# Designing an antibody against a phage HPr domain

This site poses a problem of mixed chemistry: a helix exposes greasy side chains beside strands and loops dotted with acidic and polar groups. A binder has to cover the former without depriving the latter of hydrogen bonds. The target is an HPr domain-containing protein from unclassified Caudoviricetes, and the binder is an antibody Fv. All structures and binding effects here are computed, not measured.

Target sequence: MTKYKIHFHTPEEVKAFVEFASQQNYDIDISLNHYTIDAKSIMGIFSLDLSKELIITFHCSDEEAKEFYENFQKLLDN

Starting antibody: VH: QVQLKESGPGLVAPSQSLSITCTVSGFSLTNLIVHWVRQPPGKGLEWLGIIGNLDYKFYDSALMSRLSISKDNSKSQVFLKMNSLQSTDTAMYYCASIKIIDDGLKIYWGQGTLVTVSA VL: DVLMTQTPLSLPVSLGDQASISCRSSQILGTRNSSRYLEWYLQKPGQSPKLLIYKLSNLHSGVPDRFSGSGSGTDFTLKISGVEAEDLGVYYCFQTAYDSATFGGGTQLEIK

Predicted complex (target, then binder):
């Protein structure tokens, strides 16, 4: 399992993340401290304190996780 | 301790609008997620909508054209508005909040306010 | 929207019995074989609902371990081992898997 940090600043970022995560065959979790939700759940993400930095956990290979993270960062930069 | 209290009009005529206020105390509304739920007399619970983080809102799809949820953090109040009332909108209306804690969550419900839609 | 169908509508029991309440969704809840978007609530007469189980199987604080939740895909179950008088009331399943939420129709747990 591979972990990354993320901070959502706008609802549009959350929507984009959920859409991109939902396209993947592997499971993805988002955590605040020890509380974990399914990253493919848009209502789940909006239930978290989004003013805080969150942890993404990818249930896939390190290569798949890196590809996801880099591709999503490109989406946010555009 | 988080506490919620609904305040509504009691009796409303058909075709008019409903406004209900949920007053939150014991915690900052800025960091709470608030659901609205109703229960017609003798019937089950019906979810109406939620106001979440970043003030994002979700509504029941069948009711969304008639519903509006908003909040005022400085007054610690959440508002439910519903237009074009019908007798089938008679229900006990609840607000409920979710607070995420370290490895779980806590849910707080108001006591509810009855709204009767009658000519 | 996701429809949630609860069975039975009424469940008469004797104290000490095991009770089992079913909830079925019109769509798969979640991205794994288990649902993380299912909650169970108990509403006693004249009271607001109380959370029993969140994220399919996690007991809410203060809920006795005679309650358990399970299921996957579209089929979910709440079990109560050794029903006590304080358990009587109406049970609701609740899903939040998509951009709206849905309660089941309710199951009344009552004494025979």
């Amino acid at each position: 399992m591979t972990k990354y940090k993320i901070h959502f600043h706008t609802p549009e970022e959350v929507k984009a993340f959920v859409e991109f995560a939902s396209q993947q065959n592997y499971d993805i979790d988002i955590s605040l401290n020890h509380y974990t939700i399914d990253a493919k759940s848009i209502m789940g993400i909006f239930s978290l304190d989004l003013s805080k930095e969150l942890i993404i956990t990818f249930h896939c290979s390190d290569e798949e996780a890196k590809e996801f993270y880099e591709n999503f960062q490109k989406l946010l930069d555009n | 301790q988080v506490q919620l209290k609904e305040s509504g009009p009691g009796l409303v005529a058909p075709s008019q609008s409903l406004s209900i206020t949920c007053t939150v105390s014991g915690f900052s509304l800025t960091n709470l997620i608030v659901h609205w739920v109703r229960q017609p007399p003798g019937k089950g619970l019906e979810w109406l909508g939620i106001i979440g983080n970043l003030d994002y809102k979700f509504y029941d799809s069948a009711l969304m054209s008639r519903l509006s949820i908003s909040k005022d953090n400085s007054k610690s109040q959440v508002f439910l508005k519903m237009n074009s009332l019908q007798s089938t909108d008679t229900a006990m209306y609840y607000c409920a909040s979710i607070k995420i804690i370290d490895d779980g969550l806590k849910i707080y419900w108001g006591q509810g306010t009855l709204v009767t839609v009658s000519a | 929207d996701v429809l949630m169908t609860q069975t039975p509508l009424s469940l008469p029991v004797s104290l000490g019995d095991q009770a089992s309440i079913s909830c079925r969704s019109s769509q798969i809840l979640g991205t794994r074989n288990s649902s993380r978007y299912l909650e169970w609530y108990l509403q006693k007469p004249g009271q607001s609902p109380k959370l029993l189980i969140y994220k399919l199987s996690n007991l809410h604080s203060g809920v006795p371990d005679r309650f358990s939740g399970s299921g996957s895909g579209t089929d979910f179950t709440l079990k109560i081992s050794g029903v006590e008088a304080e358990d009587l009331g109406v049970y609701y399943c609740f899903q939040t898997a998509y951009d709206s939420a849905t309660f089941g129709g309710g199951t009344q747990l009552e004494i025979k």

Numbering is sequential along each chain. Antibody residues are labelled heavy-chain or light-chain; all others belong to the target. Each round mutates the best design so far, called the parent.

## Round 1

Q: Heavy-chain T30 has no steady contact, heavy-chain I33 rests on S47, and heavy-chain D102 in CDR-H3 forms backbone hydrogen bonds with H34 and Y35. What do T30I, I33V and D102G do?

A: They are predicted to boost binding, giving a new parent. Heavy-chain I30 stays clear, heavy-chain V33 still covers S47, and heavy-chain G102 loses the backbone bonds. Light-chain S34 gains a hydrogen bond to D29. Removing an acid near an acidic surface may help, but no mutation is tested alone.

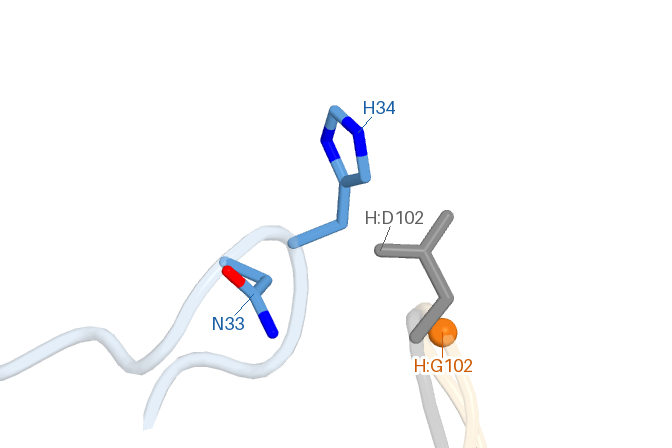
Heavy-chain D102G near N33 and H34, with the old side chain gray, the new one orange and target residues blue. Here and below, any dashes link polar atoms that lie close in one sampled model; the text counts only contacts that most of the models share.

## Round 2

Q: Heavy-chain L54 in CDR-H2 packs against H9, T10, P11 and L50. Light-chain R32 forms salt bridges with D27, D29 and D38, while light-chain S100 grazes M43. How does heavy-chain L54Q fare with light-chain R32Y and S100M?

A: The calculation strongly disfavors them, and the parent stays. No reliable binding arrangement emerges, so new contacts cannot be read. Polar glutamine may be a poor substitute for leucine against proline and leucine.

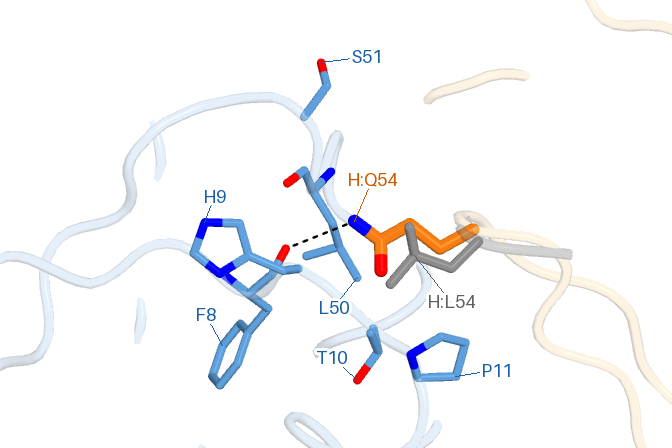
Heavy-chain L54Q near H9, T10, P11 and L50.

## Round 3

Q: Heavy-chain G52 skims F46. Light-chain Y37 in CDR-L1 lies against I37 and S41 and hydrogen-bonds to the D38 backbone. What follows from heavy-chain G52A and light-chain Y37N?

A: The calculation favors the pair, which is carried forward. The alanine packs against F46, plausibly filling a small gap. The asparagine only brushes D38 and S41, and the light-chain T96 backbone now bonds to S41. Light-chain R32 loses its bridges to D29 and D38.

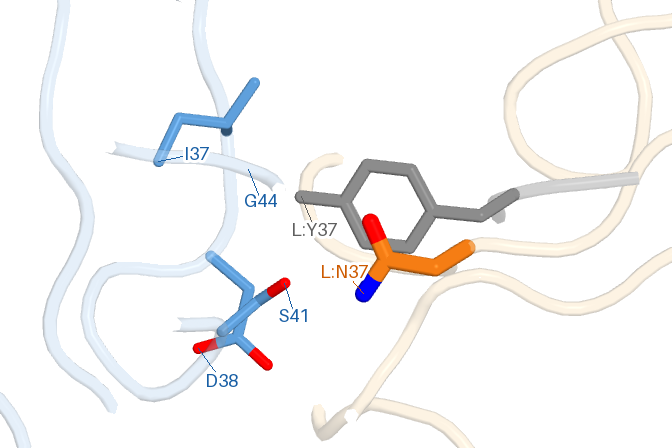
Light-chain Y37N near I37, D38 and S41.

## Round 4

Q: Heavy-chain L54 covers T10, P11 and L50, and heavy-chain I100 contacts Y35 and L48. What happens with L54V and I100P?

A: Predicted binding is sharply diminished, and both are dropped. The valine meets F46 and L50 but misses T10 and P11; the proline keeps only Y35. Heavy-chain N53 also loses its bonds to the F46 and L48 backbone, suggesting that these shorter side chains seat the loops differently.

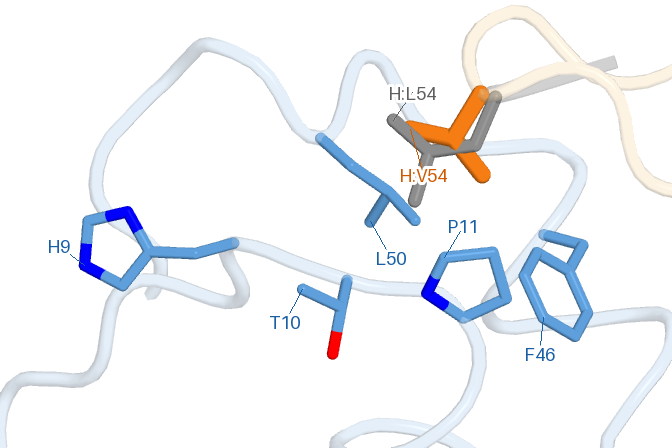
Heavy-chain L54V near T10, P11, F46 and L50.

## Round 5

Q: Heavy-chain I50 touches M43, heavy-chain F58 spans I42, M43 and F46, and light-chain S35 has no steady partner. What is the effect of heavy-chain I50L and F58V with light-chain S35N?

A: This set is heavily disfavored by the calculation and discarded. The leucine hardly reaches M43, and neither valine nor asparagine holds a contact. Uncovering the helix's hydrophobic face is the likely cost.

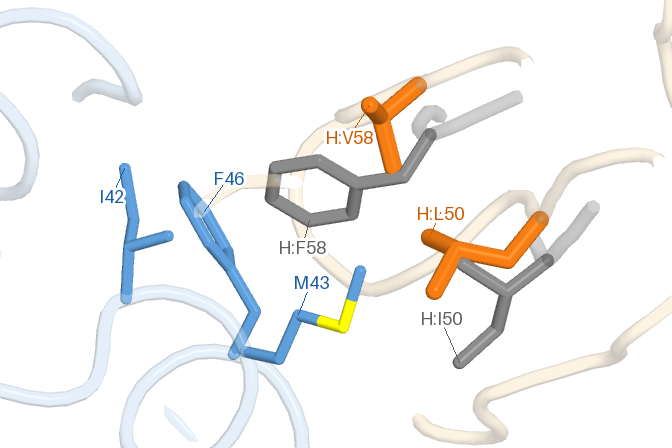
Heavy-chain F58V and I50L near I42, M43 and F46.

## Round 6

Q: Heavy-chain I100 sits against Y35 and L48. Light-chain R32 grazes D27 and H59, and light-chain K55 packs against Y35 while bonding to the T36 backbone. How do heavy-chain I100R and light-chain R32Q and K55P compare?

A: They are predicted to diminish binding, so the parent stands. The new arginine contacts Y35 and bonds to it through its backbone, but leaves L48. Glutamine and proline make no lasting contact. Losing nonpolar packing and the lysine's hydrogen bond could both matter.

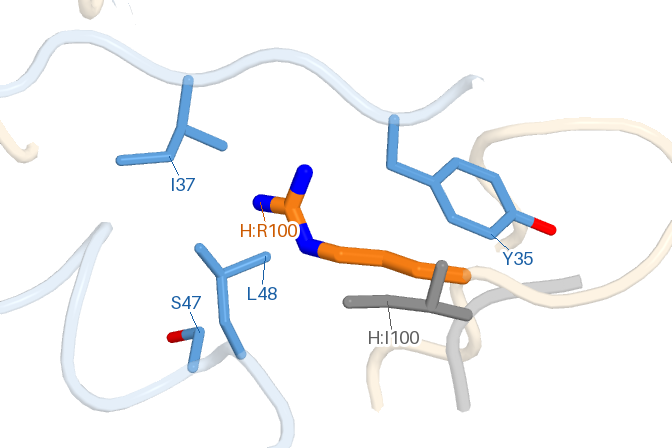
Heavy-chain I100R near Y35 and L48.

## Round 7

Q: Heavy-chain Y56 lies across P11, K15 and F46, while light-chain R32 brushes D27 and H59. What comes of heavy-chain Y56A with light-chain R32S?

A: Predicted binding is essentially unchanged, and the parent is kept. The alanine retains only F46, and the serine has no steady partner. Both large side chains seem dispensable here, unless their effects cancel.

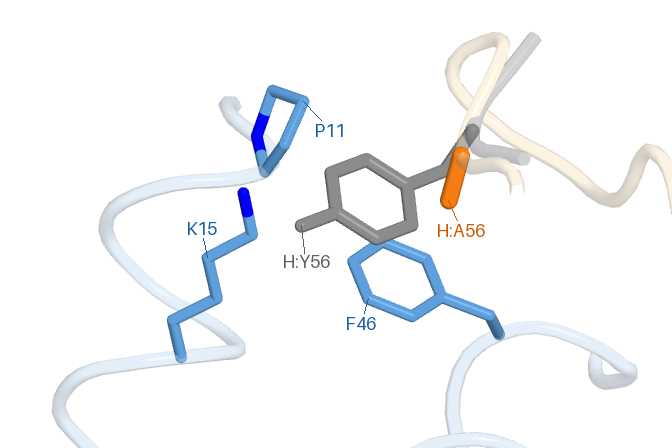
Heavy-chain Y56A near P11, K15 and F46.

## Round 8

Q: Light-chain G30 skims D38, and light-chain A101 in CDR-L3 rests on M43. What do G30D and A101V do?

A: The calculation disfavors them, and neither is kept. Both positions lose contact, and heavy-chain F58 slips off I42 and M43. Aspartate may be repelled by D38, and valine may crowd the space beside M43.

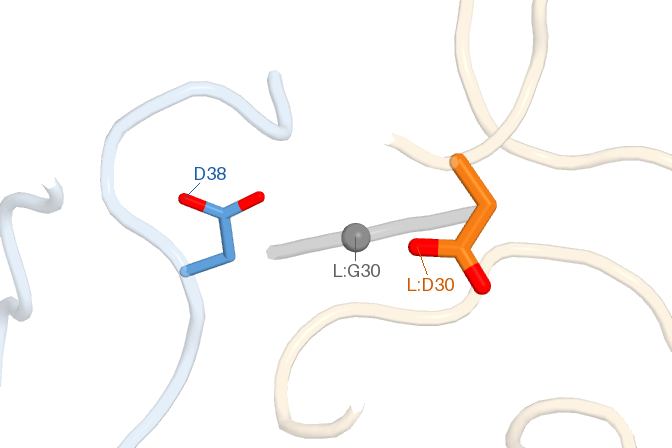
Light-chain G30D near D38.

## Round 9

Q: Heavy-chain L105 packs against Y35, and light-chain T31 hydrogen-bonds to D27. How do heavy-chain L105I and light-chain T31A fare?

A: The prediction hardly moves, leaving the parent in place. Isoleucine still covers Y35. The alanine's backbone bonds to D38, and the light-chain N33 backbone takes up D27, perhaps compensating for the missing hydroxyl.

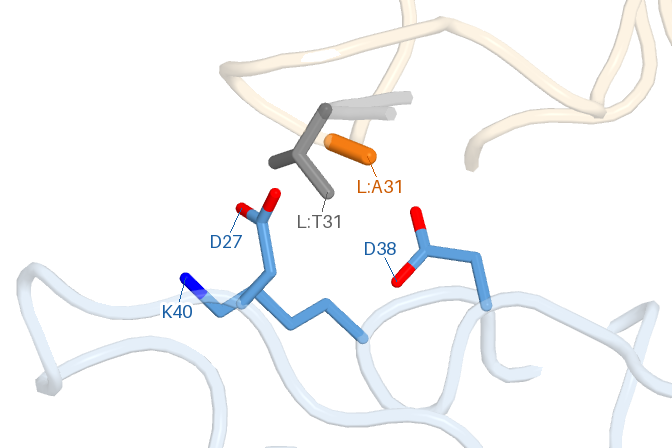
Light-chain T31A near D27, D38 and K40.

## Round 10

Q: Heavy-chain N31 rests against D49, and light-chain G30 lies just within reach of D38. What happens with heavy-chain N31K and light-chain G30K?

A: The lysines are predicted to diminish binding and are set aside. Neither forms a salt bridge: heavy-chain K31 only grazes D49, while light-chain K30 packs against K40 and bonds to its backbone. Light-chain T31 loses its bond to D27. With round 8, this suggests that CDR-L1 needs glycine's small size or flexibility.

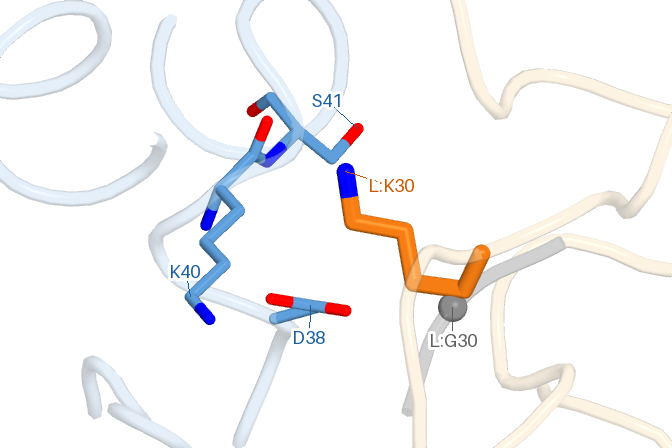
Light-chain G30K near D38, K40 and S41.

## Round 11

Q: Light-chain R32 grazes D27 and H59, light-chain N33 and S34 lack steady contacts, and the light-chain T96 backbone bonds to S41. What follows from R32S, N33T, S34V and T96S?

A: Together they are predicted to boost binding and become the parent. Light-chain T33 hydrogen-bonds to D27, while light-chain S32 stays clear, light-chain V34 skims D29 and light-chain S96 brushes the helix. Light-chain N37 now bonds to S41, light-chain S35 meets I37, and heavy-chain W47 reaches M43. A better-seated CDR-L1 is a plausible shared explanation.

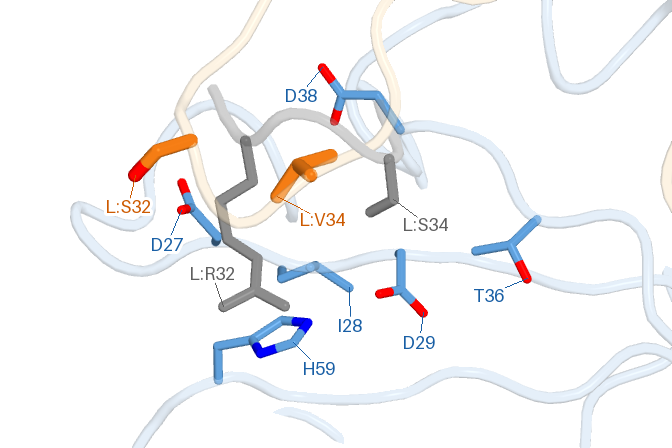
Light-chain R32S and S34V near D27, D29 and H59.

## Round 12

Q: The backbone of light-chain A97 bonds to S41 and I42, and light-chain Y98 lightly touches I42 and M43. What is the effect of A97G and Y98G?

A: The pair is disfavored by the calculation and dropped. The contacts persist, so they do not explain the result. Adjacent glycines may make CDR-L3 too flexible.

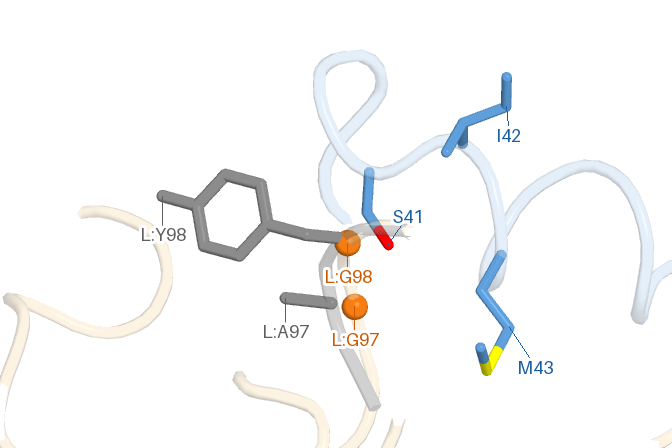
Light-chain A97G and Y98G near S41, I42 and M43.

## Round 13

Q: Heavy-chain F58 covers I42, M43 and F46, whereas light-chain H60 has no steady contact. How does heavy-chain F58L fare with light-chain H60Y?

A: Predicted binding diminishes, so the parent remains. The leucine keeps only M43, and the tyrosine stays clear. As in round 5, a smaller aliphatic side chain seems unable to replace the broad ring.

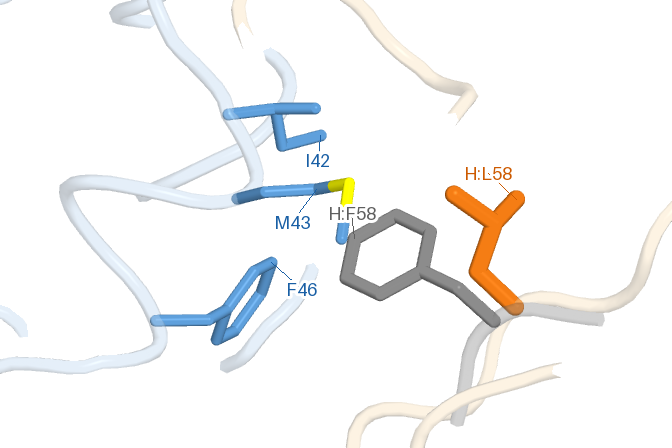
Heavy-chain F58L near I42, M43 and F46.

## Round 14

Q: Light-chain N37 hydrogen-bonds to S41, and light-chain Y98 brushes I42 and M43. What do N37L and Y98G do?

A: The calculation disfavors them, and they are not kept. Leucine packs against S41 but cannot bond to its hydroxyl, while glycine still skims the helix. The lost bond may matter, though light-chain Y98G, shared with round 12, could also be responsible.

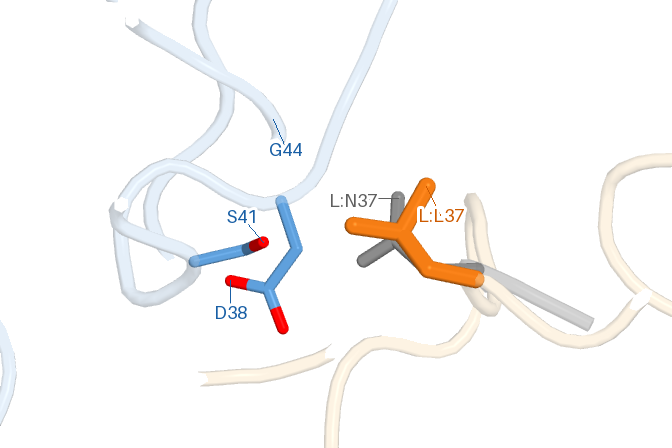
Light-chain N37L near D38, S41 and G44.

## Round 15

Q: Heavy-chain D103 lies against H34, and heavy-chain I107 has no steady partner. What comes of D103S and I107R?

A: They are predicted to leave binding about the same, and the parent is retained. Serine still touches H34 and arginine stays clear, suggesting that the acid's charge contributes little.

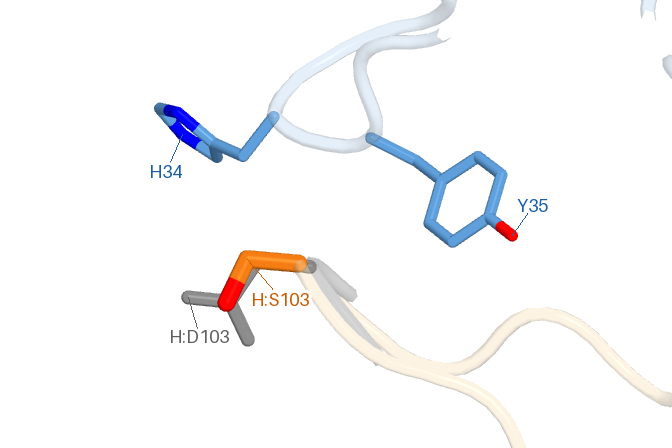
Heavy-chain D103S near H34 and Y35.

## What this target wants

The best design comes from round 11 and is strongly favored over the start, with a confidently predicted interface. It carries heavy-chain T30I, I33V, G52A and D102G, and light-chain R32S, N33T, S34V, Y37N and T96S.

Final antibody: VH: QVQLKESGPGLVAPSQSLSITCTVSGFSLINLVVHWVRQPPGKGLEWLGIIANLDYKFYDSALMSRLSISKDNSKSQVFLKMNSLQSTDTAMYYCASIKIIGDGLKIYWGQGTLVTVSA VL: DVLMTQTPLSLPVSLGDQASISCRSSQILGTSTVSRNLEWYLQKPGQSPKLLIYKLSNLHSGVPDRFSGSGSGTDFTLKISGVEAEDLGVYYCFQSAYDSATFGGGTQLEIK

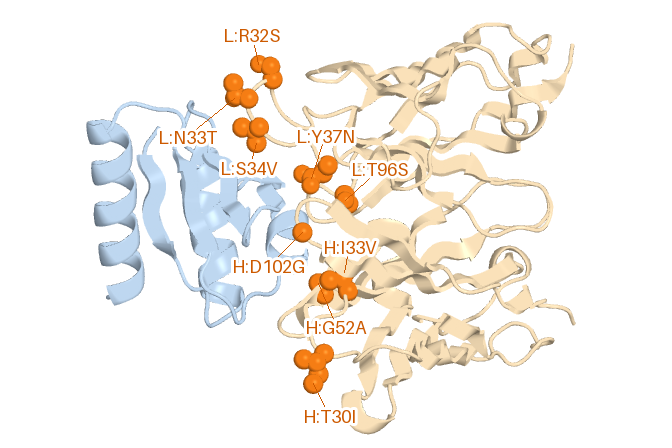
The final complex, with the target pale blue, the binder pale orange and side chains that differ from the start as orange spheres.

Because mutations come in groups, each positional preference is an inference. The predictions favor hydrophobic cover for I42, M43 and F46: an aromatic ring at heavy-chain F58, supported by heavy-chain W47, I50 and a small A52. Heavy-chain L54 supplies nonpolar reach to P11 and L50, heavy-chain I100 does so for Y35 and L48, and heavy-chain N53 bonds to the backbone from F46 to L48.

On the polar side, the predictions favor compact, neutral hydrogen-bonding groups: light-chain T31 and T33 for D27, and light-chain N37 for S41. Light-chain K55 bonds to the T36 backbone, and the light-chain A97 backbone engages S41 and I42. Salt bridges appear unnecessary.

The calculations argue against shrinking heavy-chain F58, shortening heavy-chain L54 or making it polar, putting proline or arginine at heavy-chain I100, charging light-chain G30, and reducing light-chain Y98 to glycine.